# A nanobody against a bacterial OB-fold protein

The surface covered by the binder joined a short, arginine-rich helix to nearby loops bearing histidines and a tryptophan. It belonged to a bacterial nucleic acid binding OB-fold protein of the tRNA/helicase type, and the binder was a 120-residue nanobody. All structures and binding outcomes here came from prediction, and nothing was measured.

Target sequence: MRSYSRWLLAAVLWVLASVAWAHHGWSAYDNQNELTLTGTVVSAVFEWPHAEVVIDTGEKQWRVVLAPPSRTRARGLLPEWVTEGATVTVVGYPHRVDEVELRAERIIVGDEAIELR

Starting nanobody: EVQLVESGGGLVQPGGSLRLSCAASGFTISGYDMAWFRQAPGKEREFVAESFESVAADYGASVVGRFTMSRDDSKNTVYLQMNSLRAEDTAVYYCAAKDFDSSDDDFEYWGQGTLVTVSS

Structure prediction before any mutation:
């Protein structure tokens, strides 16, 4: 009992799942276009799969993807440094599709440069 | 050859406890993000816990306060202490590892899993 519709559905689900997992890697970001952005923190979230900060650069808000929360803290980024109103500089790569998403390899708070990669 | 081998699963009553172990070979866990995931039949894989080095772990909302992840780098092993178990915790539990130097941020290595069944 094998219908083509069951096989096609299974194949589609596998493809969608694989694409979803690949979307979390560095390959989703344009490594030919490194950006340095300075902005004011709007919000920050230290939750799996990555810590994130939203920063306002004056022209638009960027969603900045950091490392997983445990790595981000281990590398020295204290959550209290990125509370609303803090000024940060991030260095990273923009997402190939989402025009407001950047994945940071480095975040700079005051004199502290935190390597995330 | 890289391997992650989970153990410690079994049948337990609601309210009970289990301790899972994940022994790593072929690499040293000290340079890796180590994590636990679980998957119940018919559901998507769910994040349980993640730790980088000996820093405090991060937990999924459904297990925070009940589960504790720990690492023993000298034994190349991570643990998951599961307390106050509920029927909803029934799943296959997977250990996973990700090298922080990898160009791909997805977990690279996965164990075969250990079954935890919470049933009265």
């Amino acid at each position: 009992m094998r219908s083509y519709s069951r096989w096609l559905l299974a194949a589609v689900l596998w493809v969608l799942a694989s694409v979803a997992w690949a979307h979390h890697g560095w390959s989703a970001y344009d490594n030919q276009n490194e950006l340095t952005l300075t902005g004011t923190v709007v919000s920050a979230v230290f939750e799996w799969p990555h810590a994130e900060v939203v920063i306002d650069t004056g022209e638009k808000q960027w969603r900045v993807v950091l490392a997983p929360p445990s790595r981000t803290r281990a590398r020295g980024l204290l959550p209290e440094w990125v509370t609303e109103g803090a000024t940060v500089t991030v260095v990273g790569y923009p997402h190939r599709v989402d025009e407001v998403e950047l994945r940071a390899e480095r975040i700079i708070v005051g004199d502290e440069a935190i390597e995330l990669r | 050859e890289v391997q992650l081998v989970e153990s410690g699963g079994g049948l337990v009553q609601p309210g009970g406890s289990l301790r899972l172990s994940c022994a790593a070979s072929g690499f040293t866990i000290s340079g890796y993000d180590m994590a636990w995931f679980r998957q119940a039949p018919g559901k998507e894989r769910e994040f349980v816990a993640e730790s980088f080095e000996s820093v405090a772990a991060d937990y999924g909302a459904s297990v925070v306060g009940r589960f504790t992840m720990s690492r023993d780098d000298s034994k190349n092993t991570v643990y998951l202490q599961m307390n106050s178990l509920r029927a909803e915790d029934t799943a296959v539990y997977y250990c996973a590892a990700k090298d922080f130097d990898s160009s791909d941020d997805d977990f690279e290595y996965w164990g075969q899993g250990t079954l935890v069944t919470v049933s009265s």

Residues are numbered sequentially along each chain, with no antibody numbering scheme. At the start, the nanobody's framework residues Phe37 and Phe47 rested on target Trp48. Its three binding loops did the rest: CDR1 reached target Arg71, CDR2 lay along the helix, and CDR3 stretched from the helix to the histidine loops.

Each mutant carried two swaps and was compared with the reference, the best design up to that point. Swaps always refer to the nanobody.

Mutant 1. Ala57Met and Asp58Gln, both in CDR2, came out behind in the prediction. Ala57 had only grazed target Arg73, but Asp58 had formed a salt bridge with that arginine, packed on target Pro69 and hydrogen-bonded to the backbone of target Ser70. Glutamine cannot supply the negative charge, which may have mattered, although the mutant gave no reliable pose to inspect.

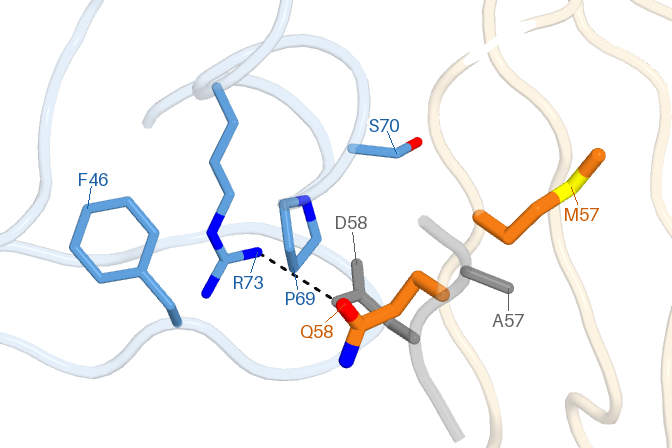
Asp58Gln and Ala57Met near target Pro69, Ser70 and Arg73, with old side chains gray, new ones orange and target residues blue. Here and below, any dashes link polar atoms that lie close in one sampled model; only those that persist from model to model count as bonds in the text.

Mutant 2. With Glu53Phe in CDR2 and Phe100Gln in CDR3, the predicted effect was negative. Glu53 had hardly reached target Ala74, whereas Phe100 had lain against target Arg71 and Arg75. Arginine offers a flat face and a carbon stem for packing, so losing the ring was a possible cost. The new placement was too uncertain to confirm this.

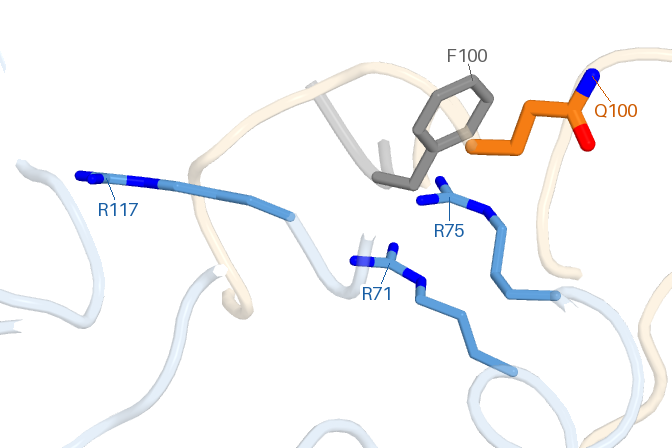
Phe100Gln beside target Arg71, Arg75 and Arg117.

Mutant 3. Asp33Trp in CDR1, paired with Phe100Leu, scored below the reference. Both old side chains had engaged target Arg71, Asp33 through a salt bridge and Phe100 through packing. No dependable complex emerged, perhaps because one arginine had both partners altered at once.

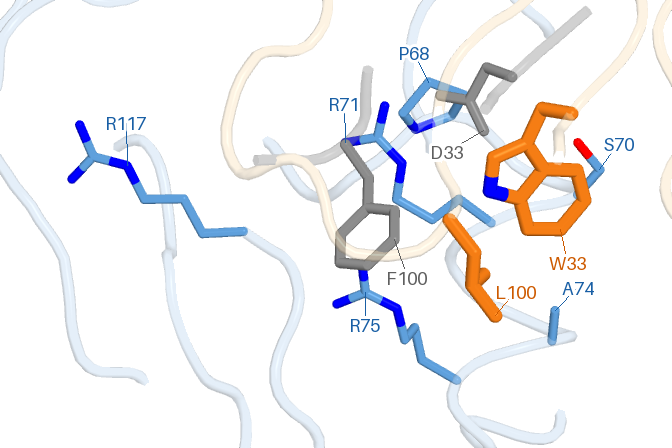
Asp33Trp and Phe100Leu around target Ser70, Arg71 and Arg75.

Mutant 4. Phe100Lys and Ser103Tyr, both in CDR3, scored above the reference. Ser103 had only brushed target Trp26 and Arg117, while the tyrosine packed on both. Lys100 lay against target Arg71 and Arg117, and nanobody Asp101 gained a backbone hydrogen bond to the latter. The added contact seemingly outweighed placing lysine near the like charge of target Arg75. Both swaps were carried forward.

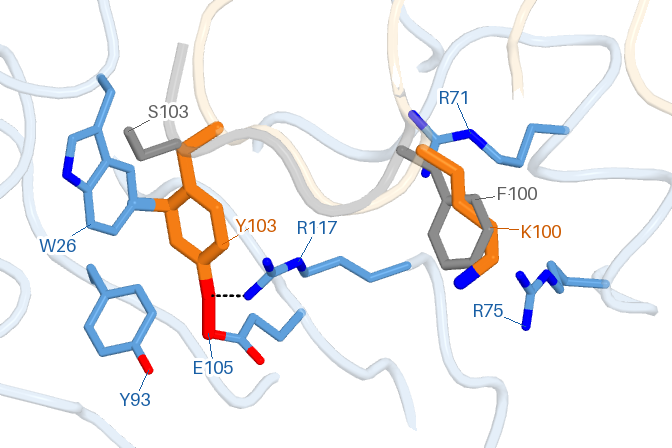
Ser103Tyr and Phe100Lys near target Trp26, Arg71, Arg75 and Arg117, with the old binder laid onto the new pose.

Mutant 5. Glu50Val in CDR2, together with Tyr103Trp, came out far behind in the prediction and had no trustworthy pose. Glu50 had hydrogen-bonded to target Trp48 and packed on it and on target Pro68. Valine's side chain cannot make that bond, and tryptophan may have fitted poorly where Tyr103 had met target Trp26 and Arg117. Either could explain the drop.

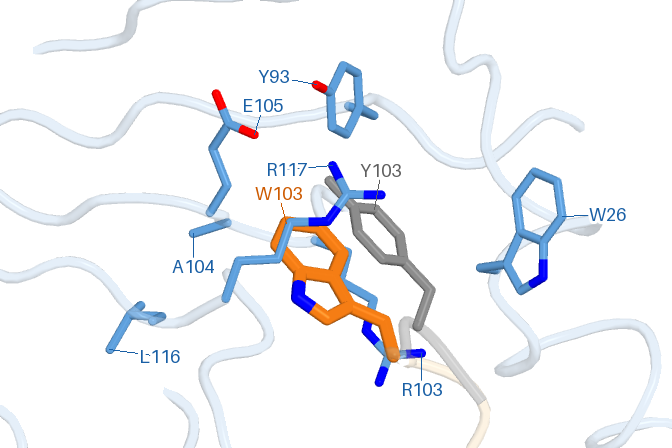
Tyr103Trp near target Trp26, Tyr93 and Arg117.

Mutant 6. For the CDR2 pair Phe52Leu and Ala56Ser, the predicted effect was strongly negative. Phe52 had packed on target Arg71, and Ala56 had made a backbone hydrogen bond to target Arg73. Serine keeps that backbone, making the lost ring the likelier cause, but the mutant could not be placed with confidence.

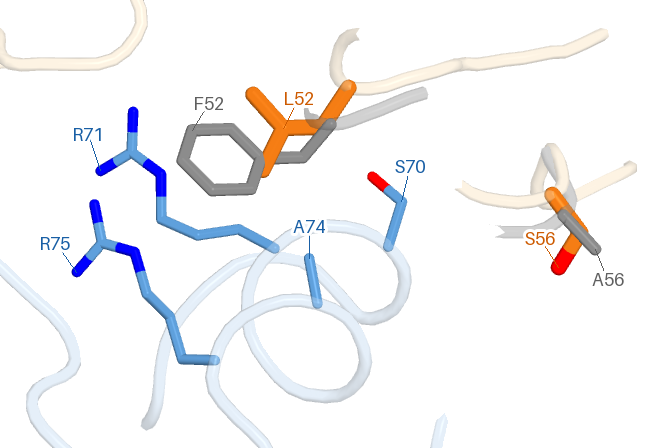
Phe52Leu and Ala56Ser beside target Ser70, Arg71, Ala74 and Arg75.

Mutant 7. Asp33Val with Asp58His scored far below the reference. The two aspartates had formed salt bridges with target Arg71 and Arg73, respectively. Removing both left no credible pose, consistent with the positively charged helix favoring acidic partners.

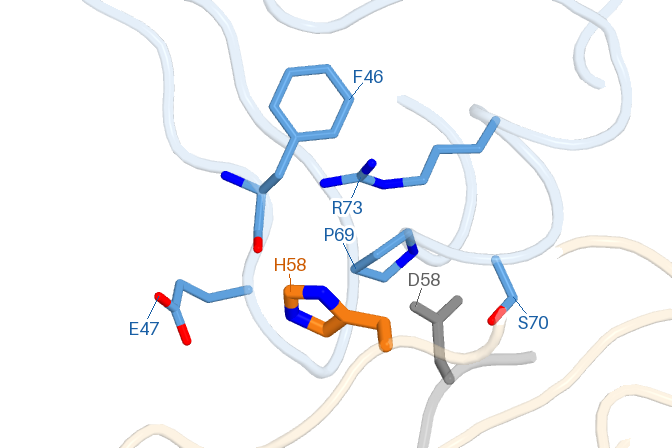
Asp58His near target Pro69, Ser70 and Arg73.

Mutant 8. Phe52Trp, combined with Asp105Phe in CDR3, came out behind in the prediction. Trp52 covered more of the helix and hydrogen-bonded to target Ser70. Phe105 packed on target His50, Val65 and Arg103, but gave up the aspartate's hydrogen bond to that histidine and salt bridge to that arginine. Nanobody Ala56 and Asp58 also lost their bonds to target Arg73. Broader packing apparently did not repay these polar losses.

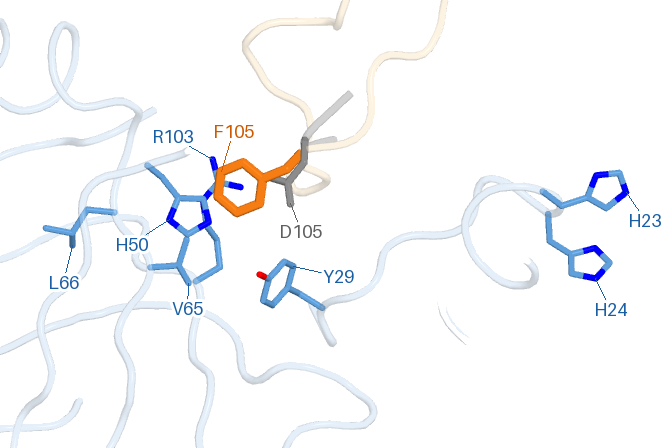
Asp105Phe among target His50, Val65 and Arg103.

Mutant 9. The predicted effect of Ala57Pro and Tyr103Asp was positive. Asp103 kept the packing on target Trp26, added a backbone-to-backbone hydrogen bond with it, and formed a salt bridge with target Arg117, where tyrosine had only packed. Nanobody Asp104 gained a hydrogen bond to target His23, while Lys100 lost its packing. Pro57 made no lasting contact, so the aspartate was the more plausible contributor, though untested alone. This mutant became the reference.

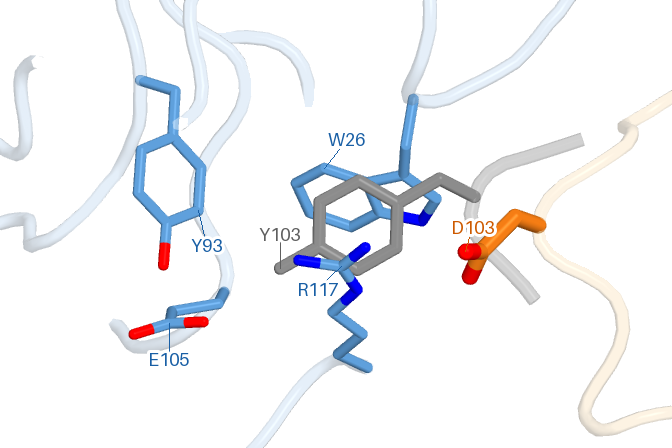
Tyr103Asp beside target Trp26 and Arg117.

Mutant 10. Lys100Glu and Asp105Tyr left the design far behind in the prediction, without a settled pose. Lys100 had bonded to target Arg71 through its backbone. Asp105 had hydrogen-bonded to target His24, Gly25 and His50 and paired with target Arg103. A bulky, neutral ring probably could not preserve that network, and an acid at position 100 did not rescue the design.

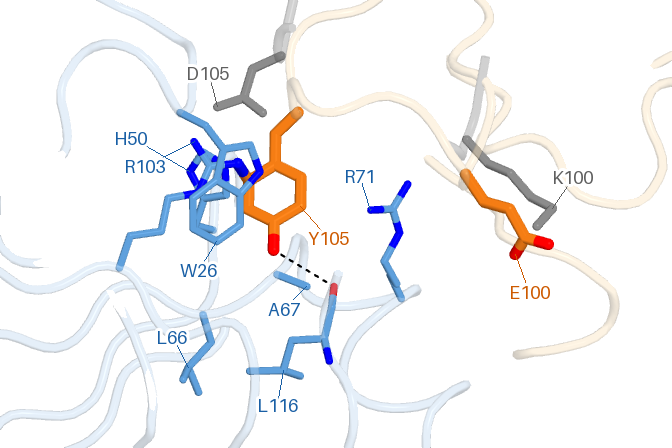
Asp105Tyr and Lys100Glu near target His50, Arg71 and Arg103.

Mutant 11. Asp106Thr and Phe107Leu, both in CDR3, scored below the reference. Position 106 only skimmed target His24 and its surroundings, and position 107 had no steady contact before or after. Farther away, nanobody Glu50 traded its hydrogen bond with target Trp48 for bonds to target Ser70, and Asp103 stopped packing on target Trp26. The local contacts did not explain the result.

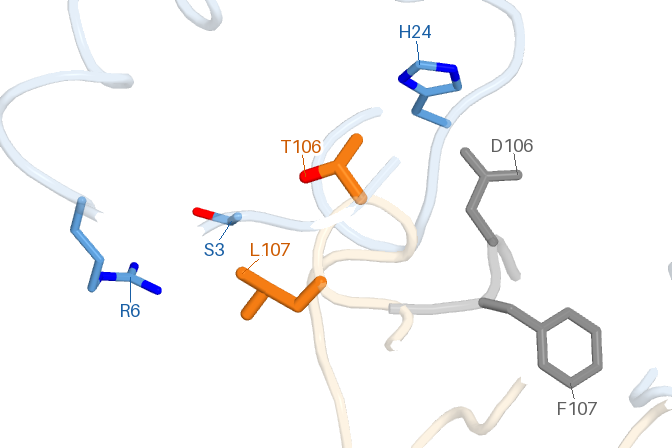
Asp106Thr and Phe107Leu with target Ser3, Arg6 and His24, the old binder laid onto the new pose.

Mutant 12. Glu50Arg plus Asp106Leu had a large negative predicted effect, and no convincing complex formed. Asp106 had been peripheral, whereas Glu50 had hydrogen-bonded to target Trp48. Arginine cannot accept a bond from the tryptophan's ring NH, and it would bring positive charge toward an already basic helix, making it the stronger suspect.

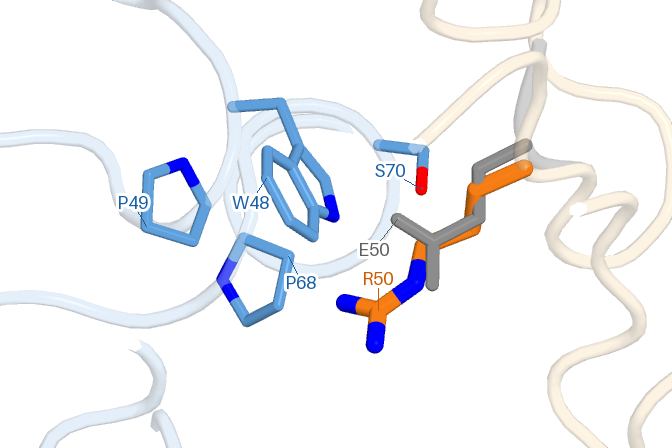
Glu50Arg near target Trp48, Pro68 and Ser70.

Mutant 13. Glu50Gln and Asp103Glu scored about level with the reference. Gln50 kept the hydrogen bond to target Trp48, suggesting that this contact needed no charge. Glu103 preserved the backbone bond with target Trp26 and the salt bridge with target Arg117, although nanobody Asp104 lost its bond to target His23. Neither swap was retained.

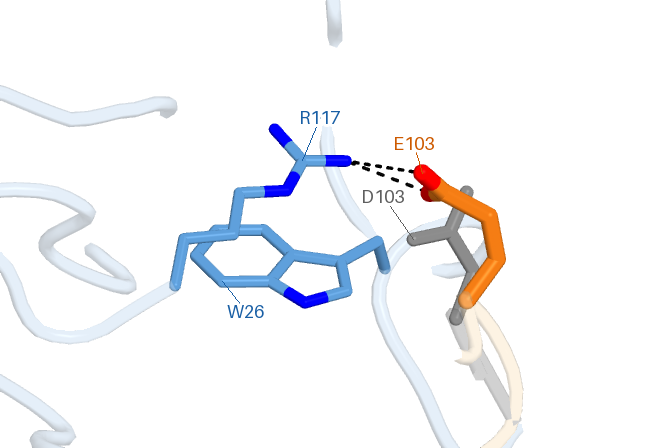
Asp103Glu beside target Trp26 and Arg117.

Mutant 14. Ala56Ser and Pro57Lys came out far ahead in the prediction. Where alanine had grazed target Ser70, Ser56 hydrogen-bonded to its backbone and packed on it and on target Ala74. Lys57 made a backbone hydrogen bond to target Arg73, so release from proline's rigidity may have mattered more than the new charge. Nanobody Asp58 gave up its hydrogen bonds to target Ser70. Both swaps entered the reference, and serine's presence here suggested it had not alone caused the drop in mutant 6.

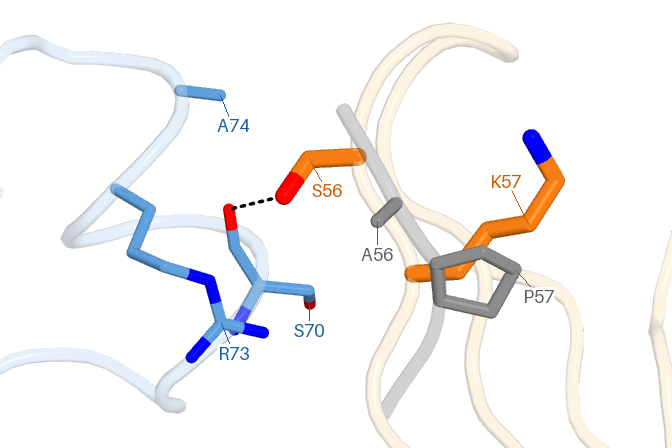
Ala56Ser and Pro57Lys against target Ser70, Arg73 and Ala74.

Mutant 15. Glu50Val with Lys100Arg scored far below the reference. Val50 packed on target Trp48, which Glu50 by then touched only lightly. Arg100 sat near the like charge of target Arg71 and lacked lysine's backbone bond to it. Nanobody Phe52 lost its packing on target Ser70 and Ala74, and Ser56 lost its hydrogen bond, suggesting a poorer fit along the helix.

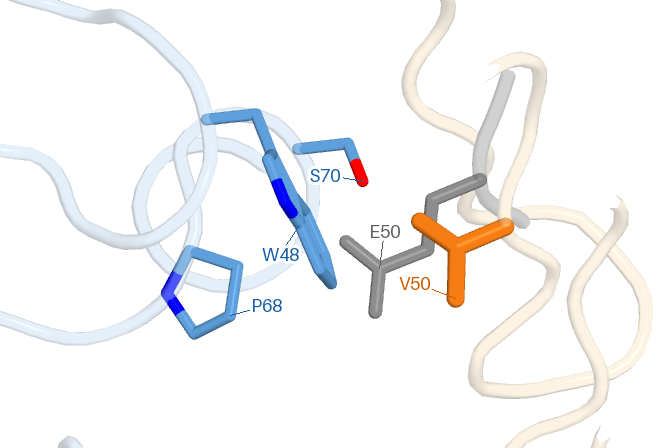
Glu50Val near target Trp48, Pro68 and Ser70.

Mutant 16. Ser56Phe and Asp103Trp had a strongly negative predicted effect. Phenylalanine removed the hydroxyl available for bonding to target Ser70, and tryptophan removed the charge that paired with target Arg117. With the pose unresolved, the two costs could not be separated.

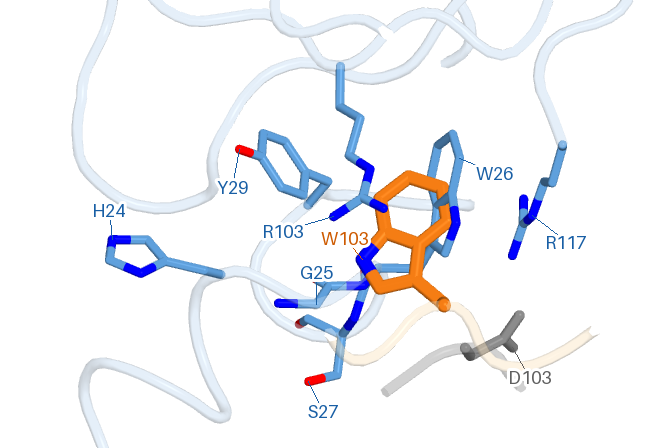
Asp103Trp near target Trp26, Arg103 and Arg117, with the mutant laid onto the earlier design's pose.

Mutant 17. Ser56His, again with Asp103Trp, came out far behind in the prediction. The same contacts with target Ser70, Trp26 and Arg117 were at stake, and again no reliable pose appeared. Tryptophan at position 103 was common to this result and those of mutants 5 and 16, hinting that it fitted poorly.

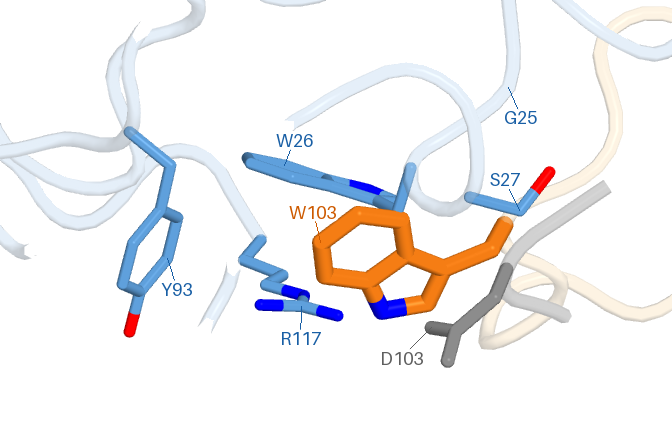
Asp103Trp near target Gly25, Trp26 and Arg117, with the mutant laid onto the earlier design's pose.

Mutant 18. Lys100Trp and Asp105Gln scored far below the reference, with no clear binding arrangement. Lys100 had held target Arg71 through a backbone bond, which a large ring might disturb. Glutamine remained polar but could not reproduce Asp105's salt bridge with target Arg103, a loss shared by every swap at position 105.

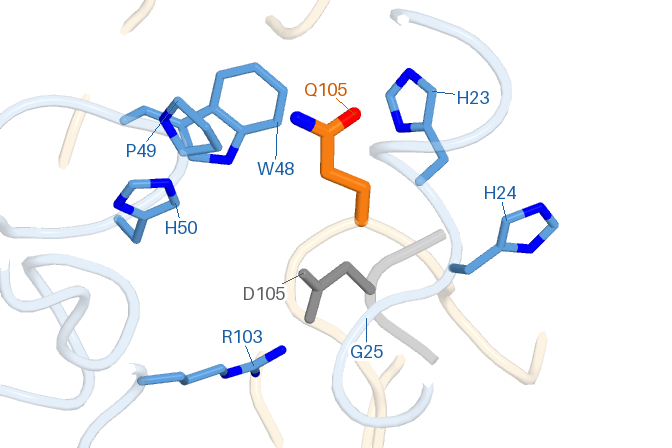
Asp105Gln among target His24, Gly25, His50 and Arg103.

Mutant 19. Glu53Asp and Ser56His came out ahead in the prediction, and both were kept. Asp53 just reached target Ala74. His56 lacked serine's hydrogen bond but packed on target Arg73 as well as Ser70 and Ala74. Nanobody Glu50 gained a hydrogen bond to target Ser70, while Asp58 lost its salt bridge. Wider coverage of the helix may have compensated, and histidine's fit here pointed further toward Asp103Trp as the problem in mutant 17.

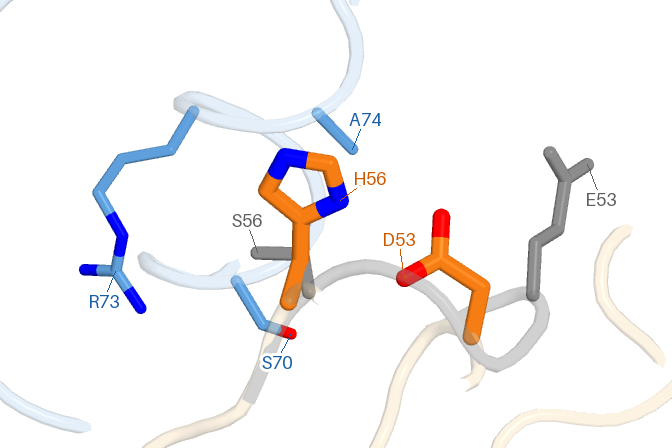
Ser56His and Glu53Asp beside target Ser70, Arg73 and Ala74.

Mutant 19 was the best design overall, far ahead of the start in the prediction and with a confidently modelled interface. Its net changes were Glu53Asp, Ala56His, Ala57Lys, Phe100Lys and Ser103Asp.

Final nanobody: EVQLVESGGGLVQPGGSLRLSCAASGFTISGYDMAWFRQAPGKEREFVAESFDSVHKDYGASVVGRFTMSRDDSKNTVYLQMNSLRAEDTAVYYCAAKDKDSDDDDFEYWGQGTLVTVSS

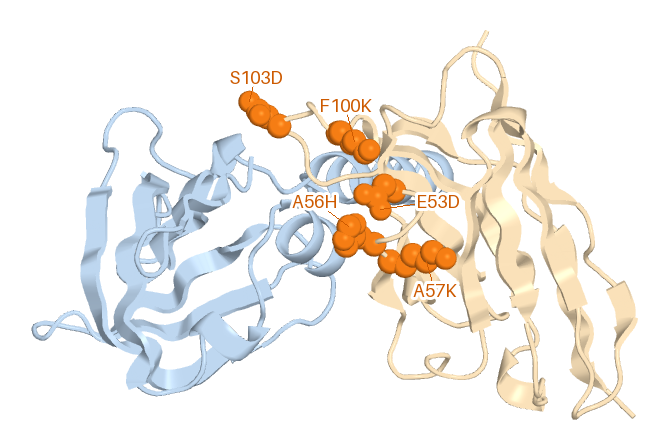
The final complex, with the target pale blue, the binder pale orange and side chains that differ from the start as orange spheres.

Because swaps came in pairs, preferences at single positions remained inferences. Above all, the predictions favored acidic partners for three target arginines: nanobody Asp33 for Arg71, Asp105 for Arg103, and Asp103, or possibly glutamate, for Arg117. Nanobody positions 103 and 105 also made backbone bonds with target Trp26 and His24, while Asp104 engaged target His23.

Along the target helix, the predictions favored nanobody Phe52 for packing, histidine or serine at 56, and lysine at 57 and 100, both bonding through the backbone. Position 50 suited a hydrogen-bond acceptor such as glutamate or glutamine. Asp58 stayed beside target Pro69, though its salt bridge proved dispensable. Framework Phe37 and Phe47 covered target Trp48 and were never varied.

The changes to avoid, as far as the predictions showed, were removing the acids at nanobody positions 33, 58 and 105, placing tryptophan at 103, and putting valine or arginine at 50. This surface generally favored well-placed charges and backbone hydrogen bonds over added hydrophobic bulk.